# Mutating an antibody Fv against a Uma2 family endonuclease

The target is a Uma2 family endonuclease from Moraxella bovis.

Target sequence: MVFDKTDVKGDDIFATKPVIMFEILTHKNKHLLNAKFEHYQKIDTLQEYVLVDLNNPQILVYRKDNHWQKELLSFDDKLYLKSVDYTVKVADIYENIEF

Starting Fv, numbered sequentially along each chain: VH: QVQLQESGPGLVKPSQTLSLTCTVSAYSITDGYNWNWIRQHPGKGLEWIGYISDEGNTNYNPSLKSRVTISRDTSKNQFSLKLSSVTAADTAVYYCARGGGFSGIDSWGQGTTLTVSS VL: DIQMTQSPSSLSASVGDRVTITCRASQNVYKFFAWYQQKPGKVPKPLIYSISHLQSGVPSRFSGSGSGTDFTLTISSLQPEDVATYFCHQALRLPQTFGAGTKLELK

Predicted structure:
């Protein structure tokens, strides 16, 4: 799930001005996503990067305003998306994963 | 296609430590997934023992946690189970398995039977 | 611990029958739910993950449905090779837990 009040579409990163990116962390793409994260940190508009873990019921959150340091949220936590002033349950993020 | 093969003794005496090794072929245990030990008691269902992740983190069934250690040898692409102070209740078929989580377990080993007997 | 209760514990059906097996979780497991098939004398085999998604190579006569705490495995037209014990599984909460199994036999 990818959302941006200015210009964001779909689950994959293909928007020119993303504010928030959600990506699904799988066994197949772990190394790819690590490399992509280094490039994403250079995107001027990006404020939050969210990885949804399919191996364990947790999410990883990285925020520009704390220097992209890893924040771990458990399944029962809520995710506050400061850039859009919106709170979503981690459980609800998993409910919206489409195959 | 990933293959998992358990190895270890078939018979262990009460109070001893069971040691099992899972050898993984055609996929690196450091490249994603959780690497599980699961057992099946005679004529009964399946019990999750624990896992070691691709990063080396472990989680154990609380009912067994005081007696269980799961470890790995990445140079041999193996992960192992040690279960201490075994009793007859530990008699089961032991499986190693890849995966779990949102996408389920996608590969099971062949199973190895452990009998705990005097 | 999340208790997974399968029903029935065993059943017999004829080739061609529609077979339904249920699993109830003691609390919401969301989509962290799977089914496994274990044929006599064999190891468990992946069947369905994330409630309704067939694993590779699983025949289309198998389907999964449900949500929250109530889940169903359906075989639309039973075949002789479907004789097996079927296990449900939740992986949301540790310890991961399995149902006790449903043994399916031919009449």
């Amino acid at each position: 799930m990818v959302f941006d009040k200015t210009d964001v579409k779909g689950d994959d990163i293909f928007a020119t001005k993303p504010v928030i990116m959600f990506e699904i962390l799988t066994h197949k793409n772990k190394h790819l996503l690590n490399a992509k994260f280094e490039h994403y940190q250079k995107i001027d508009t990006l404020q939050e990067y969210v990885l949804v873990d399919l191996n364990n019921p947790q999410i990883l959150v990285y925020r520009k305003d704390n220097h992209w340091q890893k924040e771990l949220l458990s399944f029962d936590d809520k995710l506050y998306l400061k850039s859009v002033d919106y709170t979503v349950k981690v459980a609800d993020i998993y409910e919206n994963i489409e195959f | 296609q990933v293959q998992l093969q358990e190895s270890g003794p078939g018979l262990v005496k009460p109070s001893q430590t069971l040691s099992l090794t899972c050898t993984v072929s055609a996929y690196s245990i450091t490249d994603g997934y959780n690497w599980n030990w699961i057992r099946q008691h005679p004529g009964k269902g399946l019990e999750w023992i624990g896992y070691i992740s691709d990063e080396g983190n472990t989680n154990y069934n609380p009912s067994l946690k005081s007696r269980v250690t799961i470890s790995r040898d990445t140079s041999k692409n193996q992960f192992s189970l040690k279960l201490s102070s075994v009793t007859a209740a530990d008699t089961a078929v032991y499986y190693c398995a890849r995966g779990g989580g949102f996408s389920g377990i996608d590969s099971w080993g062949q199973g190895t039977t452990l009998t705990v007997s005097s | 611990d999340i208790q997974m209760t399968q029903s029935p514990s065993s059943l017999s059906a004829s080739v061609g029958d529609r077979v339904t097996i249920t699993c109830r979780a003691s609390q919401n497991v969301y989509k962290f739910f799977a089914w496994y098939q274990q044929k006599p004398g064999k190891v468990p085999k992946p069947l369905i993950y994330s409630i309704s998604h067939l694993q590779s190579g699983v025949p289309s006569r198998f389907s999964g449905s449900g949500s929250g705490t109530d889940f169903t495995l359906t075989i639309s037209s039973l075949q002789p090779e479907d004789v097996a014990t079927y296990f449900c599984h939740q992986a949301l909460r540790l310890p991961q837990t399995f149902g006790a199994g449903t043994k399916l036999e031919l009449k």

All structures and binding outcomes here are computed predictions, not measurements.

## Mutant 1

Light Tyr30 rests against target Phe75, Ala91 and Glu95, while light Ser50 grazes target Phe99. Would light Y30T + S50L outcompete the starting Fv?

Result: No, it is predicted to lose, so the starting Fv remains the parent sequence, the best design so far. Light Leu50 meets target Phe99, but light Thr30 keeps only target Phe75, and heavy Phe102 loses target Tyr94 and Phe99. The lost packing probably outweighs the gains.

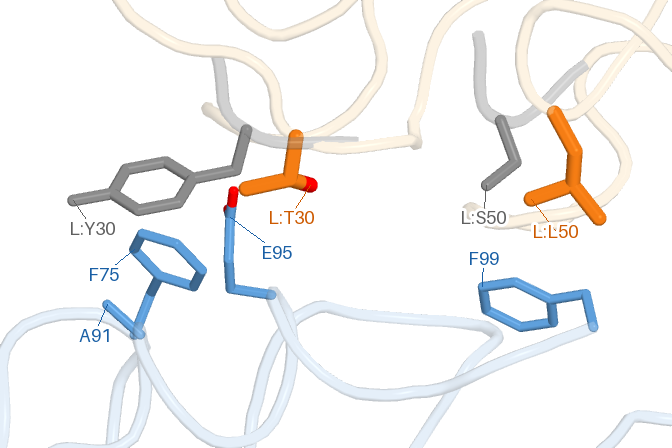
Light Y30T + S50L, with old side chains in gray, new ones in orange, and target Phe75, Ala91, Glu95 and Phe99 in blue. Only one of the repeated predictions is pictured each time, with dashes for its possible hydrogen bonds; some don't hold up in repeat predictions, and the text doesn't count them.

## Mutant 2

Heavy Glu55 forms a salt bridge with target Lys30. Does heavy E55D make a better binder than the parent sequence?

Result: No, they are predicted to be on par. The shorter aspartate keeps both the charge and the bridge, which likely explains the tie.

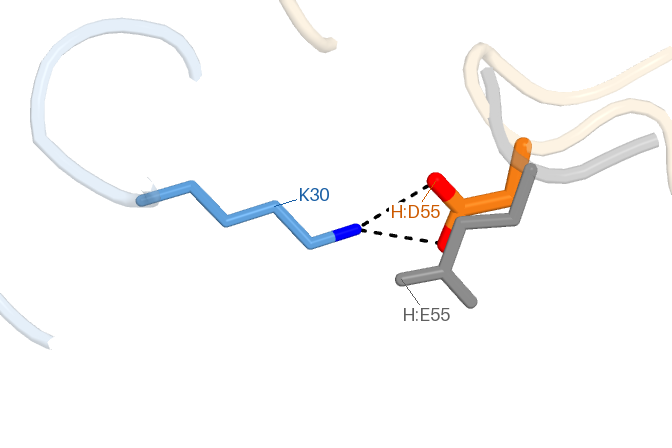
Heavy E55D beside target Lys30.

## Mutant 3

Heavy Glu55 pairs with target Lys30, and light His53 lies against target Phe99. Does heavy E55D + light H53K help, hurt or make no difference?

Result: The computed effect is neutral. The salt bridge survives, while light Lys53 only brushes target Phe99, suggesting that the histidine's contact contributes little.

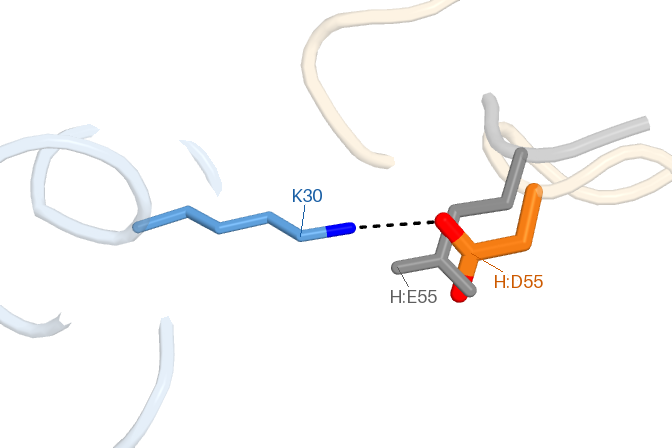
Heavy E55D with target Lys30.

## Mutant 4

Heavy E55S + light Y30E replaces a partner of target Lys30 and the ring covering target Phe75, Ala91 and Glu95. Is this mutant a stronger binder?

Result: No, it is predicted to be weaker. Heavy Ser55 cannot form the salt bridge, and light Glu30 reaches only target Phe75. Either loss could matter, and an acid near target Glu95 may also be repelled.

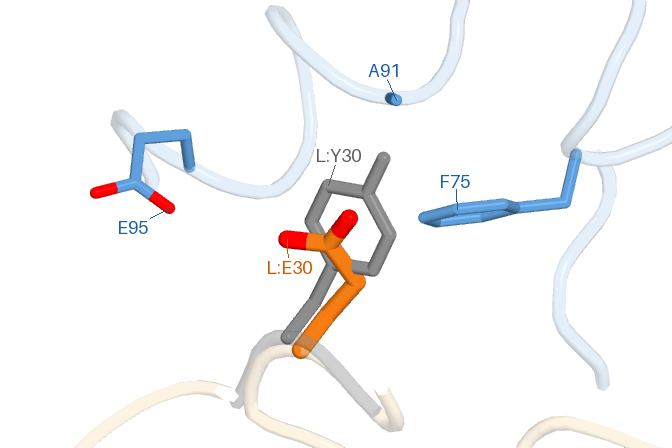
Light Y30E with target Phe75, Ala91 and Glu95.

## Mutant 5

Light Tyr49, in the framework, touches target Phe99, and light Leu92 sits on target Pro57 and Phe75. Would light Y49I + L92Y outcompete the parent sequence?

Result: No, it is expected to lose by a wide margin. The mutant cannot be placed reliably on the target, so contacts offer no explanation. Reshaping both hydrophobic contacts at once may spoil the fit.

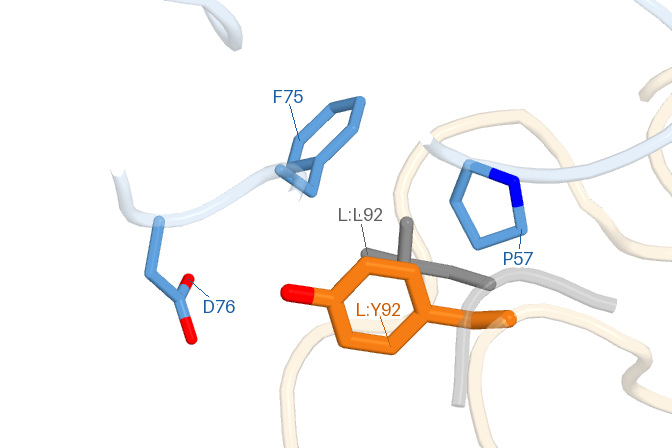
Light L92Y with target Pro57, Phe75 and Asp76.

## Mutant 6

In CDR-H3, heavy Gly100 grazes target Leu54. Heavy Phe102 shares a backbone hydrogen bond with that leucine and nestles among target Leu54, Tyr94, Ile97 and Phe99. Is heavy G100L + F102W a better binder?

Result: No, it is modelled as poorer. Heavy Trp102 keeps the same partners and heavy Leu100 adds target His27 and Asn55, so the contacts do not explain the decline. Crowding or loop strain is possible.

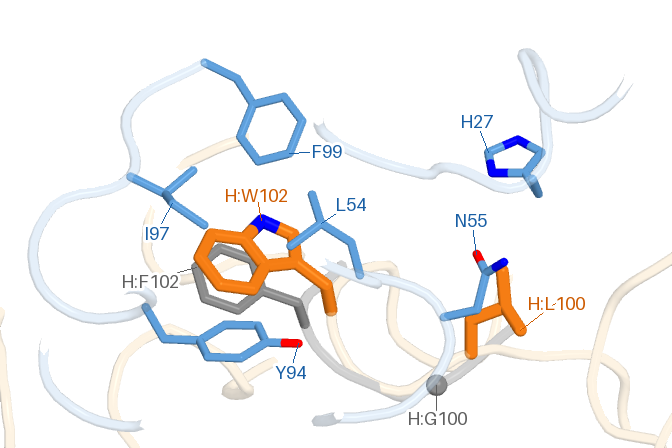
Heavy G100L + F102W among target His27, Leu54, Asn55, Tyr94, Ile97 and Phe99.

## Mutant 7

Light Phe32, in CDR-L1, spans target Pro57, Phe75 and Tyr94. How does light F32I rate: helpful, harmful or neutral?

Result: It hurts predicted binding. Isoleucine retains only target Pro57. Being hydrophobic seems insufficient here, as the broad ring is probably needed to reach the target's aromatic side chains.

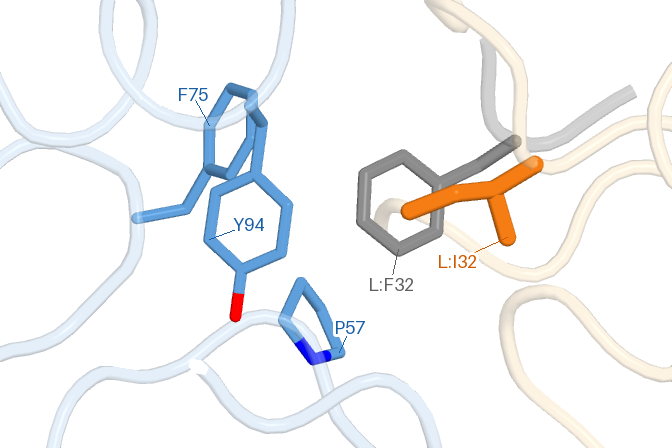
Light F32I facing target Pro57, Phe75 and Tyr94.

## Mutant 8

Heavy Tyr33 leans on target His27 and hydrogen-bonds to it, while light Phe32 covers target Pro57, Phe75 and Tyr94. Does heavy Y33F + light F32P bind more strongly?

Result: No, computed binding is weaker. Heavy Phe33 keeps the packing without the hydrogen bond, and light Pro32 makes no lasting contact. Given mutant 7, the missing light-chain ring is the likelier cause.

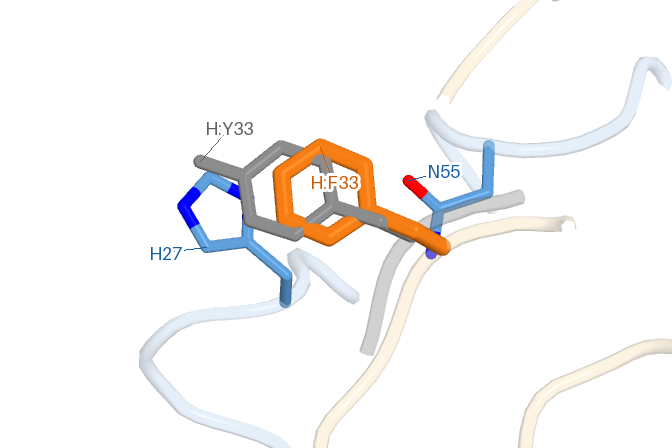
Heavy Y33F near target His27 and Asn55.

## Mutant 9

Heavy Gly32 has no steady partner, whereas light Phe32 meets target Pro57, Phe75 and Tyr94. Would heavy G32Q + light F32I beat the parent sequence?

Result: No, it is predicted to lose. Heavy Gln32 touches target Leu25, Thr26, His27 and Asn55 and hydrogen-bonds to target Asp53. This apparently cannot offset the reduced reach of light Ile32 and the loss of heavy Glu55's salt bridge.

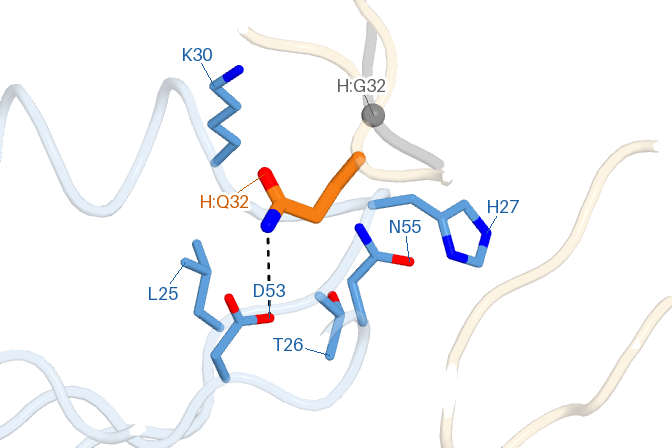
Heavy G32Q among target Leu25, Thr26, His27, Lys30, Asp53 and Asn55.

## Mutant 10

Light Phe32 and Leu92 both cover target Pro57 and Phe75, with the ring also reaching target Tyr94. Does light F32K + L92D make a better binder?

Result: No, it is predicted to be far poorer, and no dependable binding arrangement emerges. Burying charged groups against this nonpolar patch is probably too costly.

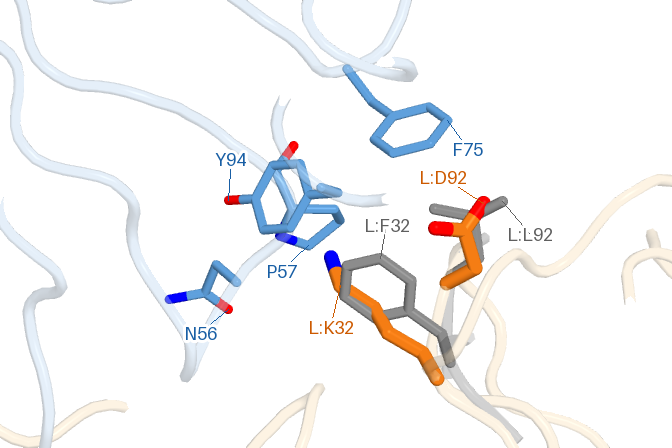
Light F32K + L92D, laid onto the earlier design's pose, with target Asn56, Pro57, Phe75 and Tyr94.

## Mutant 11

Heavy Ser103 skims target Leu54, and light Leu94, in CDR-L3, makes no consistent contact. Does heavy S103A + light L94Y help, hurt or do neither?

Result: It helps predicted binding, and both mutations join the parent sequence. Light Tyr94 hydrogen-bonds to target Asn56, while heavy Ala103 still only skims target Leu54. The new bond is a plausible reason, though neither mutation is tested alone.

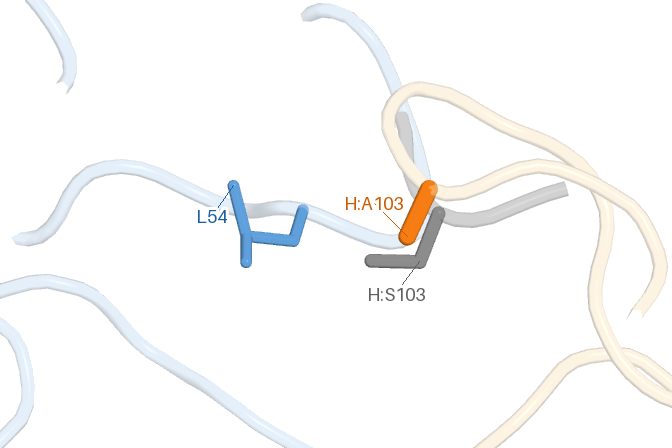
Heavy S103A beside target Leu54.

## Mutant 12

Light His53, in CDR-L2, lies against target Phe99. Is the light H53Y mutant a stronger binder?

Result: Yes, it is predicted to be stronger and becomes the parent sequence. Tyrosine keeps the contact with target Phe99 and adds a hydrogen bond to its backbone. A ring tipped with a hydroxyl seems to suit both parts of that residue.

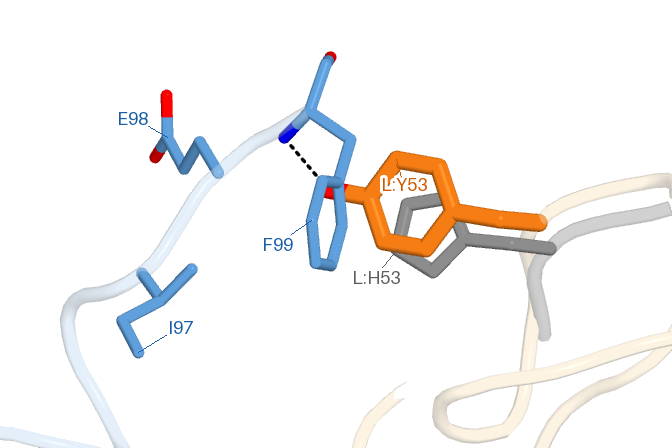
Light H53Y with target Ile97, Glu98 and Phe99.

## Mutant 13

Heavy Tyr27 just reaches target His27, and light Arg93 forms a salt bridge with target Asp76. Would heavy Y27L + light R93L outcompete the parent sequence?

Result: No, it is expected to lose heavily. Neither leucine keeps a steady contact. The broken salt bridge is the main suspect, although the missing tyrosine may contribute.

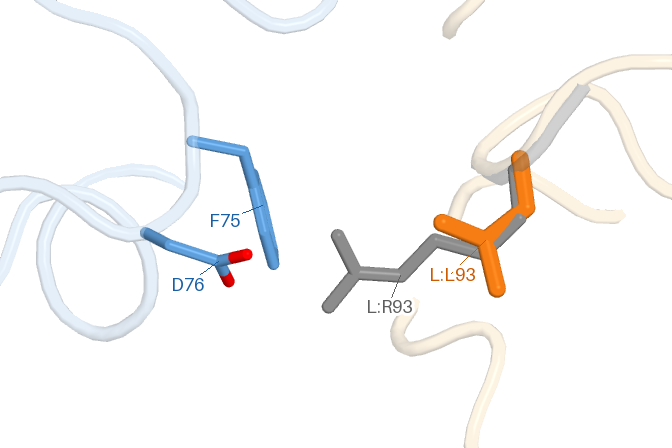
Light R93L near target Phe75 and Asp76.

## Mutant 14

Heavy Phe102 sits among target Leu54, Tyr94, Ile97 and Phe99, while heavy Ala103 grazes target Leu54. Is heavy F102L + A103L a better binder?

Result: No, it is modelled as poorer. Heavy Leu103 gains target Phe99, but heavy Leu102 trades target Ile97 and Phe99 for Asn56 and Pro57. Heavy Asn34 and light Tyr94 lose their hydrogen bonds to target Asn56, which may account for the decline.

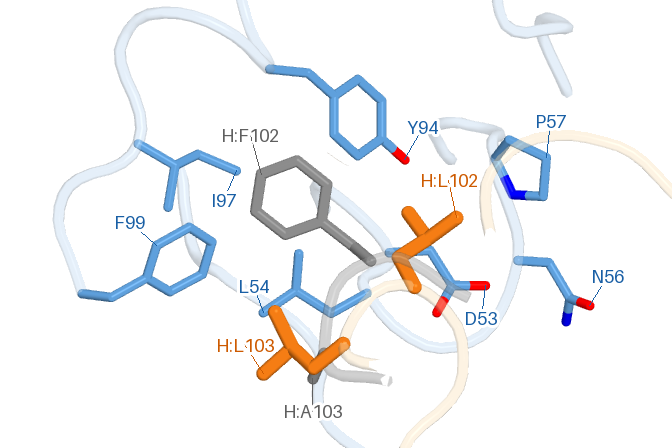
Heavy F102L + A103L among target Leu54, Asn56, Pro57, Tyr94, Ile97 and Phe99.

## Mutant 15

Heavy Gly101 brushes target Leu54 and Asn55, and light Tyr94 hydrogen-bonds to target Asn56. Is heavy G101T + light Y94S helpful, harmful or neutral?

Result: It is predicted to hurt. Heavy Thr101 settles against target Leu54 and Phe99, but light Ser94 loses touch with the target. The cost may come from that missing bond or from restricting a flexible loop position.

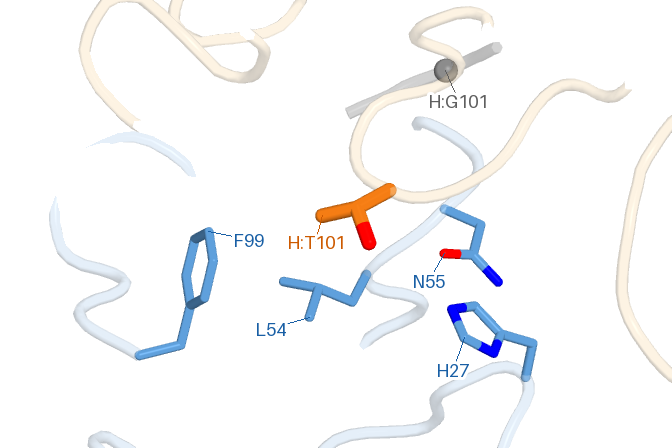
Heavy G101T, with the old binder laid onto the new pose, near target His27, Leu54, Asn55 and Phe99.

## Mutant 16

Heavy Tyr33 holds target His27 through packing and a hydrogen bond, while heavy Ala103 hardly reaches target Leu54. Does heavy Y33S + A103M bind more strongly?

Result: Yes, computed binding is stronger, and both mutations are carried forward. Heavy Met103 lies against target Leu54 and Phe99. Heavy Ser33 only brushes target His27, which now hydrogen-bonds to heavy Arg98 and, through its backbone, to heavy Tyr27. The backbone of heavy Thr30 gains a bond to target Lys30, while light Tyr94 loses its bond to target Asn56. Flexible methionine may fill a hydrophobic gap while serine makes room for new partners, but their effects cannot be separated.

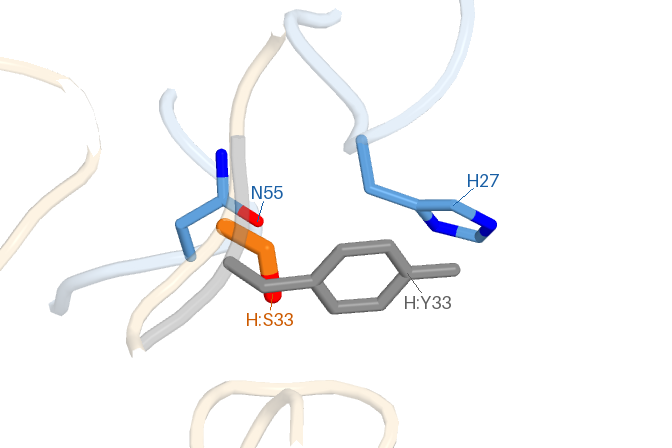
Heavy Y33S beside target His27 and Asn55.

## Mutant 17

Heavy Phe102 contacts target Leu54, Tyr94, Ile97 and Phe99, the last shared with light Tyr53. Would heavy F102V + light Y53N outcompete the parent sequence?

Result: Plausibly not, as they are predicted to be evenly matched. Heavy Val102 keeps the backbone bond and packing with target Leu54, and both new residues touch target Phe99. Gains elsewhere, including a salt bridge from heavy Glu55 to target Lys70, may compensate for the lost rings.

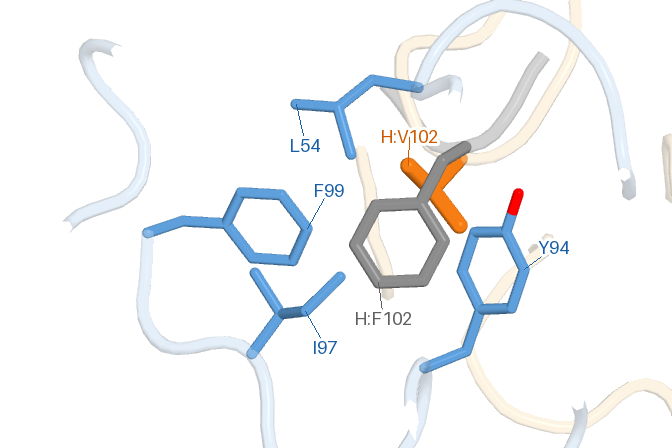
Heavy F102V with target Leu54, Tyr94, Ile97 and Phe99.

## Mutant 18

Heavy Arg98, in CDR-H3, rests on target His27 and hydrogen-bonds to it. Does heavy R98Q make a better binder?

Result: No, it is predicted to be on par, and the parent sequence stays. Heavy Gln98 scarcely meets target His27, but heavy Asp106 takes over the hydrogen bonding, while target Lys30 swaps heavy Thr30 for heavy Glu55. These polar partners appear interchangeable.

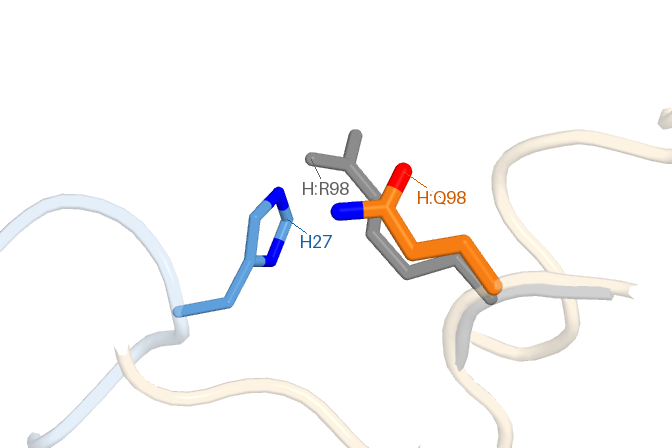
Heavy R98Q beside target His27.

## Which design comes out best?

Mutant 16 does, with far better predicted binding than the starting Fv. Relative to the start, it carries heavy Y33S + S103M and light H53Y + L94Y.

Final sequence: VH: QVQLQESGPGLVKPSQTLSLTCTVSAYSITDGSNWNWIRQHPGKGLEWIGYISDEGNTNYNPSLKSRVTISRDTSKNQFSLKLSSVTAADTAVYYCARGGGFMGIDSWGQGTTLTVSS VL: DIQMTQSPSSLSASVGDRVTITCRASQNVYKFFAWYQQKPGKVPKPLIYSISYLQSGVPSRFSGSGSGTDFTLTISSLQPEDVATYFCHQALRYPQTFGAGTKLELK

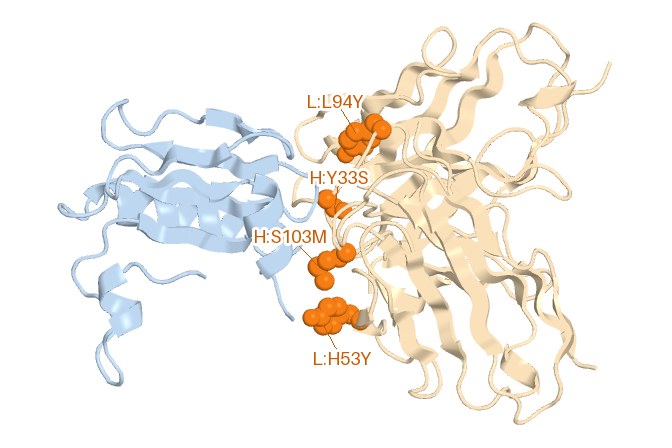
The final complex, with the target in pale blue, the binder in pale orange and side chains that differ from the start as orange spheres.

## What does this target want from a binder?

The predictions favor close nonpolar cover of target Pro57, Phe75 and Tyr94. The clearest case is the aromatic ring at light 32, supported by light Tyr30 and Leu92.

Around target Leu54 and Phe99, they favor tyrosine at light 53 and, on evidence from paired mutations, tyrosine at light 49 and methionine at heavy 103. Heavy 102 supplies a backbone hydrogen bond and a hydrophobic side chain. Phenylalanine serves well there, though valine is tolerated in one combination.

Among polar contacts, the predictions favor keeping light Arg93 opposite target Asp76, heavy Asn34 and Tyr51 at target Asn56, and an acid such as heavy Asp54 near target Lys30, although none is tested alone. Target His27 accepts varied hydrogen-bond partners, allowing a small residue at heavy 33.

They disfavor removing the rings at light 30 and 32 or placing charges on the nonpolar patch, and mutants replacing heavy Gly100 or Gly101 also fare worse. Extra contacts alone do not ensure better predicted binding.